# Side-chain changes in a minibinder for a bacterial peptidyl-prolyl cis-trans isomerase

Our target is a bacterial peptidyl-prolyl cis-trans isomerase: MAKNYSAEVEKHTANFDPSKQYRVTLKTNAGTIRLDLRPDKAPGHCKNMVGLAKAGFYDGCIFHRVIDGFMIQGGDPTGTGTGGPGYQIDAEFNDLPHESGVLSMARSQDPNSAGSQFFICLPGNTSFLNGQYTAFGKVADEESLEVVKKIGSTETNPGDRPRDEQTIEKATAEVIG

We start from this 70-residue minibinder: SKSFLEILEEILAEAKRQAKEEIKDGEKKEDIFKLIKILKRILANPKLAIIALILANFIKREIKKIEAAQ

Every structure and binding effect we discuss is a computed prediction, and none has been measured.

## I51L

In silico, the I51L variant's affinity improves over the starting design. Binder position 51, in helix 3, rests against target F70. Leucine keeps that contact and also reaches target Y133, while binder L35 picks up target F128. Moving a branch along the side chain apparently improves the fit to these aromatic rings. This variant becomes the reference, the best design so far, on which we build.

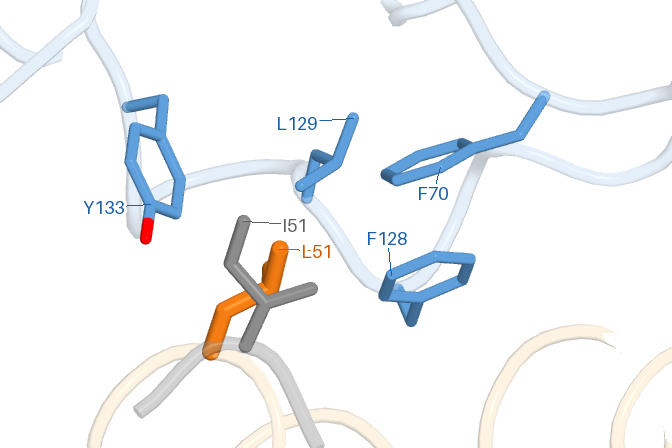
I51L is shown with target F70, F128, L129 and Y133, with the old side chain gray, the new one orange and target residues blue. Only one of the repeated predictions is pictured each time, with dashes for its possible hydrogen bonds; the text counts only contacts that most of the models share.

## L55S

In comparison to the reference, the binder carrying L55S shows a large loss of predicted affinity. Binder L55, one turn further along helix 3, lies against target F128. Serine is small and polar, so it probably cannot cover that ring, although the variant has no reliable modelled position to inspect. We keep leucine.

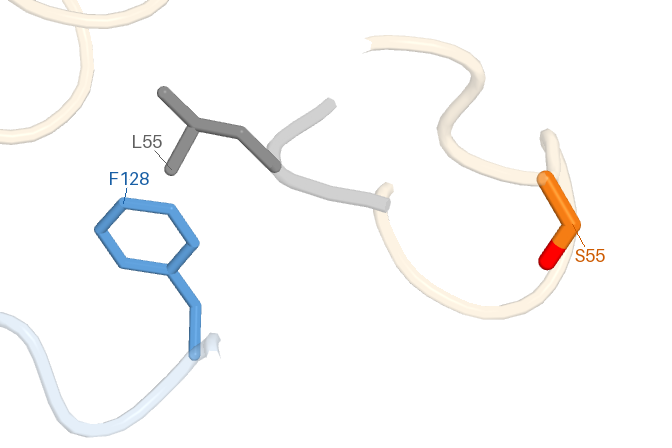
L55S is overlaid on the reference pose beside target F128.

## I42L

With I42L in place, the target is predicted to be engaged worse than by the reference. Either side chain, projecting from binder helix 2, touches target F70, but binder L35 loses target F128. Perhaps the different branching nudges the helix. I42 stays.

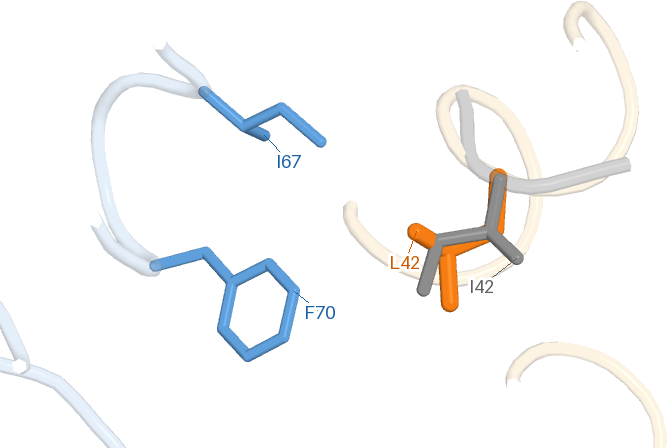
I42L is shown with target I67 and F70.

## L51M

The computed outcome of L51M is a strongly destabilized complex. Binder L51 sits against target F70 and Y133, whereas the methionine variant cannot be placed with confidence. Both residues are hydrophobic, which suggests that leucine's compact, branched shape matters here, and we retain it.

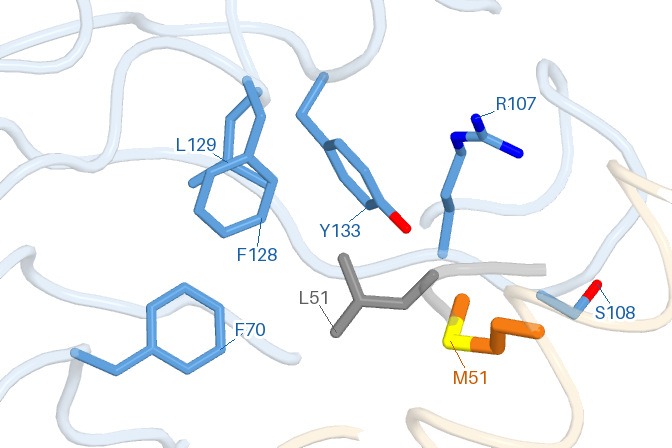
L51M is overlaid on the reference pose among target F70, R107, S108, F128, L129 and Y133.

## R41K and L55F

The variant with R41K and L55F is predicted to bind far worse than the reference. Binder R41, in helix 2, does several jobs on the target: it hydrogen-bonds to the V66 backbone, leans on I67 and forms a salt bridge with D160. Lysine keeps the charge but lacks arginine's broad hydrogen-bonding head, while phenylalanine at binder position 55 might crowd target F128. The variant's placement is uncertain, and we cannot divide the blame. Neither change is kept.

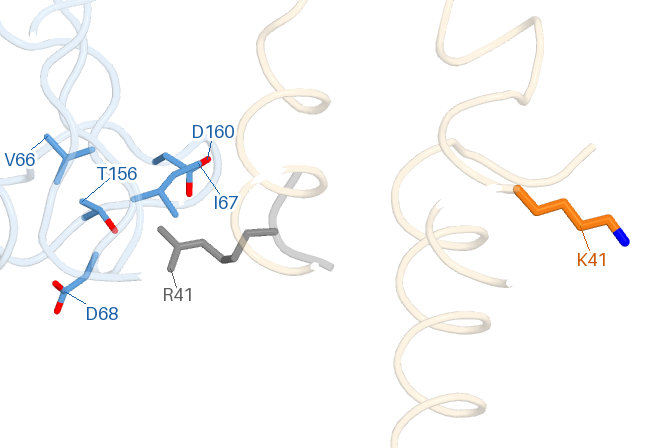
R41K is overlaid on the reference pose near target V66, I67, D68, T156 and D160.

## I54Y

In silico, the I54Y variant's affinity declines relative to the reference. Binder I54, in helix 3, contacts target F128 and Q132. Tyrosine hydrogen-bonds to Q132 and lies against it and target Y133, but leaves F128. Binder L51 gains contact with F128 as binder L35 loses it. The new hydrogen bond apparently does not repay this rearrangement, so I54 remains.

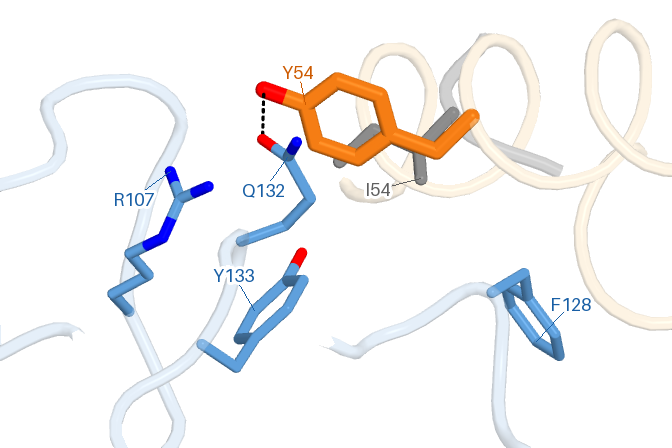
I54Y is shown with target R107, F128, Q132 and Y133.

## I54H

Compared with the reference, the binder carrying I54H shows a steep loss of computed affinity. Histidine also touches and hydrogen-bonds to target Q132, and again target F128 trades binder positions 54 and 35 for L51. Unlike tyrosine, it gains no packing against target Y133, which may explain the larger penalty. We set it aside.

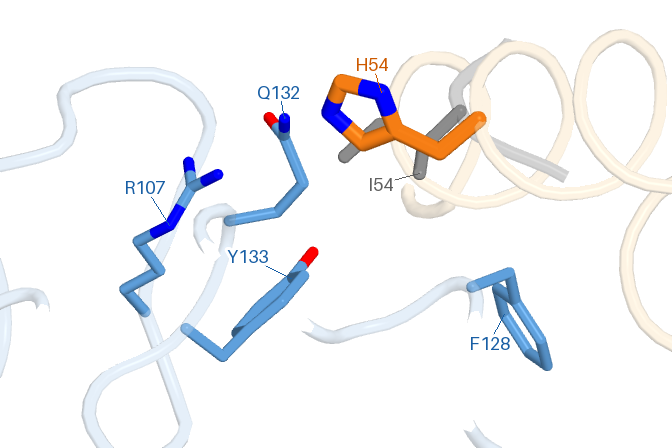
I54H is shown with target R107, F128, Q132 and Y133.

## L35Q and L51Y

With L35Q and L51Y in place, modelled engagement is far worse than for the reference. Binder L35, in helix 2, normally meets target N125 and F128, and binder L51 meets target F70 and Y133. No dependable arrangement emerges for the variant. Glutamine may be too polar, tyrosine too bulky, or both. We keep both leucines.

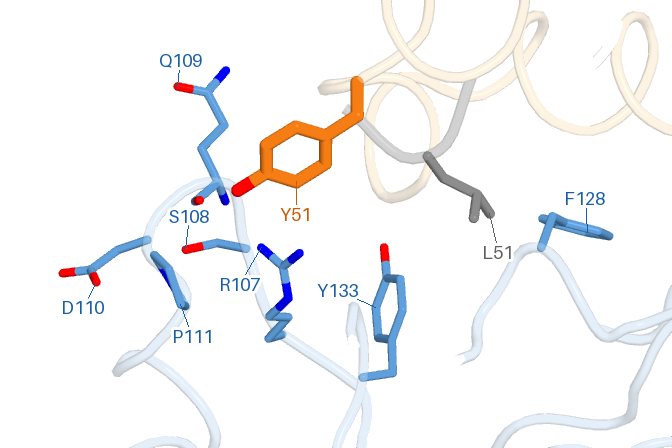
L51Y is overlaid on the reference pose near target R107, S108, Q109, D110, P111, F128 and Y133.

## L35T and K47S

Together, L35T and K47S are predicted to destabilize the complex severely. Binder K47, in the loop before helix 3, only grazes target T82, whereas binder L35 rests on target N125 and F128. We might therefore suspect the short threonine, but the changes come together and the variant's contacts are uncertain. Both are dropped.

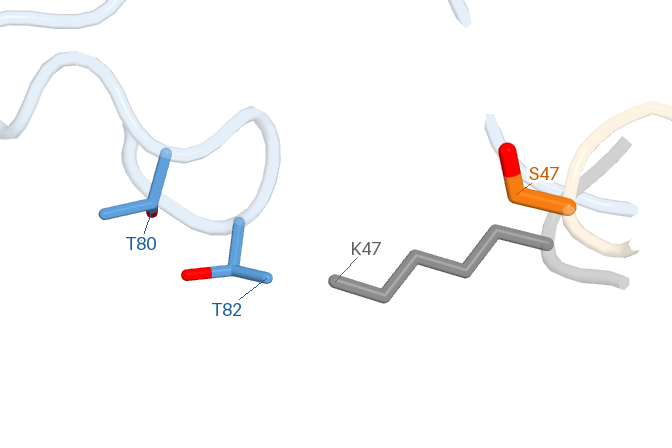
K47S is shown with target T80 and T82.

## L35M

The L35M variant is expected to bind far worse than the reference. Methionine still touches target N125 but no longer meets target F128. Because this change comes alone, it shows that binder position 35 is sensitive, plausibly because leucine's branched tip fits against that ring. L35 stays.

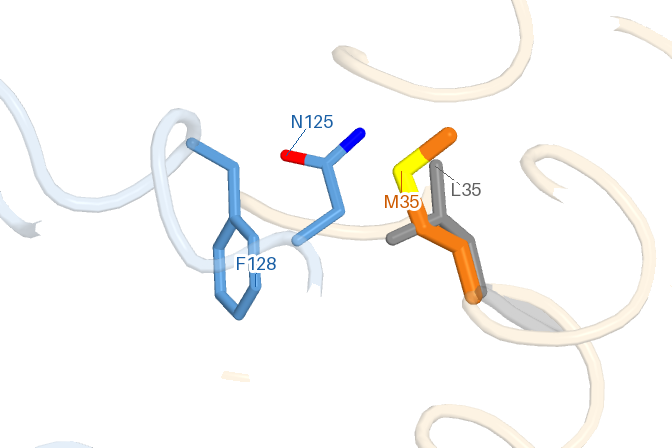
L35M is shown with target N125 and F128.

## L48Q

In silico, the L48Q variant's affinity improves over the reference. This binder loop residue lies against target R65 both before and after. A polar amide may be a better neighbor for charged arginine than leucine is, though the contacts alone do not explain the gain. Q48 joins L51 in the new reference.

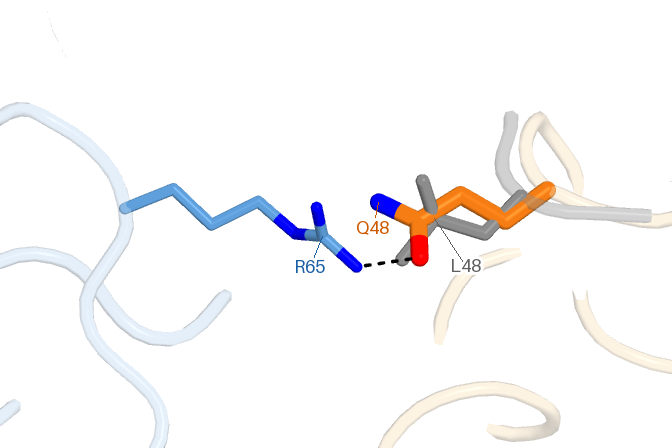
L48Q is shown beside target R65.

## L35P

Against that reference, the binder carrying L35P shows a large drop in predicted affinity. Proline lacks a backbone amide hydrogen and tends to disrupt helices. It could distort helix 2 as well as remove leucine's contacts with target N125 and F128, though we have no trustworthy structure to check. We discard it.

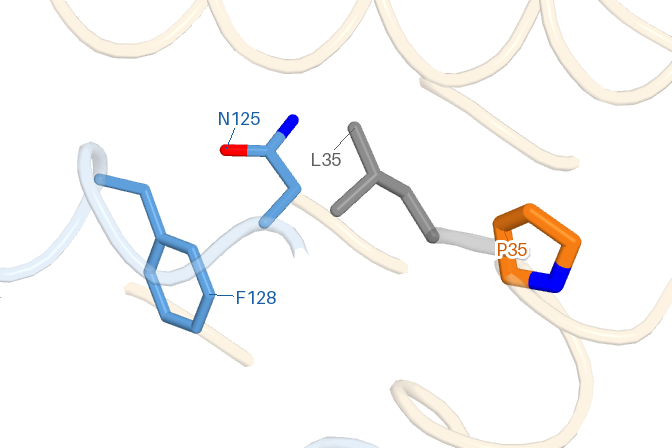
L35P is shown with target N125 and F128.

## F4M and L8A

With F4M and L8A in place, the target is predicted to be engaged better than by the reference. Both positions lie in binder helix 1, and neither original residue touches the target consistently. Binder M4 now reaches target Q109, while binder A8 still makes no lasting contact. The new contact may help, or the smaller alanine may let the helix settle differently. We cannot separate these effects, and both changes enter the reference.

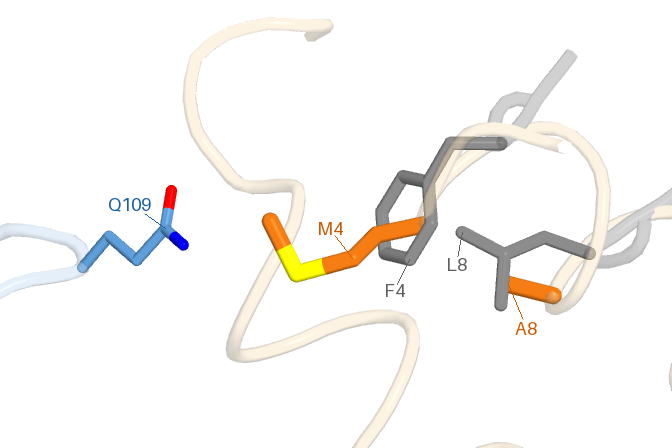
F4M and L8A are shown with target Q109, with the old binder overlaid on the new pose.

## Q48K and I50Y

Combining Q48K and I50Y leaves the complex's computed stability about unchanged. In the reference, binder Q48 now only brushes target R65; lysine packs against it but brings like charges together. At position 50 in binder helix 3, tyrosine contacts target Q109 just as isoleucine does. Meanwhile, binder F58 gains target N125 and binder L35 loses target F128. These effects may cancel, and the reference stands.

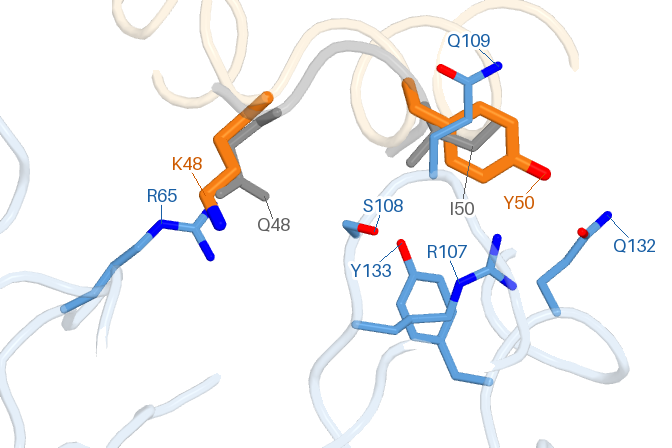
I50Y and Q48K are shown with target R65, R107, S108, Q109, Q132 and Y133.

## I54M

The I54M variant is predicted to bind worse than the reference. Methionine keeps target Q132 but exchanges target F128 for Y133. Binder F58 gains target N125, yet binder L35 loses both N125 and F128, and binder M4 loses target Q109. The longer side chain seems to shift how the binder sits, and we do not keep it.

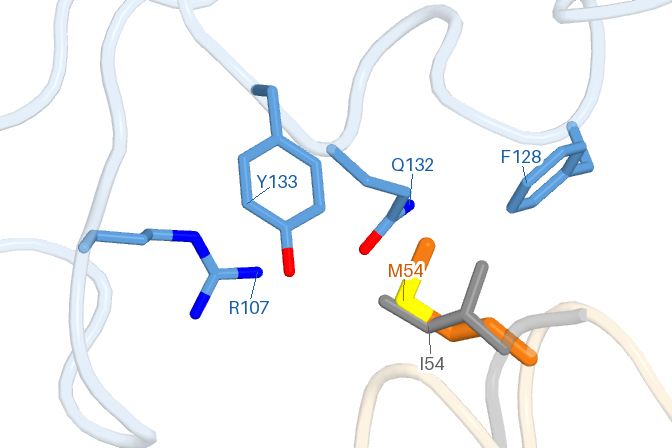
I54M is shown with target R107, F128, Q132 and Y133.

## I54V

In silico, the I54V variant's affinity falls below that of the reference. Valine touches target F128 and Q132, just as isoleucine does, so the partners alone do not explain this. With one carbon fewer, it probably fills the space less completely. We retain I54.

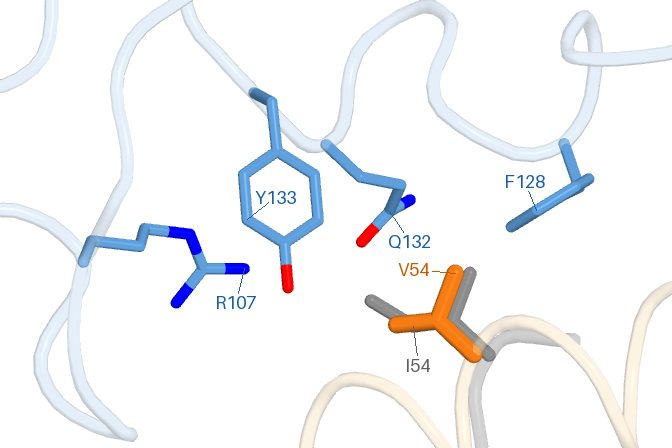
I54V is shown with target R107, F128, Q132 and Y133.

## F4M, L8A, L48Q and I51L together

Our best design carries these four changes and is predicted to bind far better than the start, with a confidently modelled interface.

Its sequence is: SKSMLEIAEEILAEAKRQAKEEIKDGEKKEDIFKLIKILKRILANPKQAILALILANFIKREIKKIEAAQ

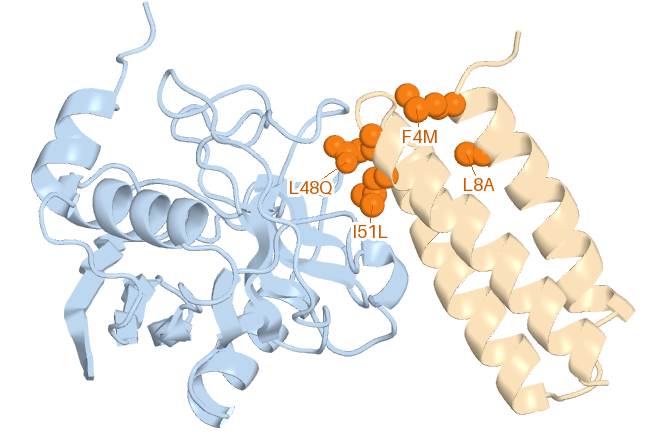
The whole final complex shows the target in pale blue and the binder in pale orange, with F4M, L8A, L48Q and I51L as orange spheres.

So what does this target want? The predictions favor closely fitted hydrophobic side chains over its aromatic residues. Binder I38, I42 and L51 cover target F70, with L51 also reaching target Y133. Binder L35, I54, L55 and F58 gather around target F128. Shape seems to matter as much as hydrophobicity: among the residues tried, leucine is preferred at binder positions 35, 51 and 55, and isoleucine at 42 and 54.

Around that core, the favored design retains binder R41 against target V66, I67 and D160, although no variant tests it alone. It has neutral, polar glutamine at binder position 48, near target R65. It also pairs binder M4 with A8, placing M4 and binder I50 against target Q109.

The predictions argue against small polar residues in the core, proline at binder position 35, and methionine as a substitute at binder positions 35, 51 or 54. They also disfavor giving up packing on target F128 for a hydrogen bond to target Q132.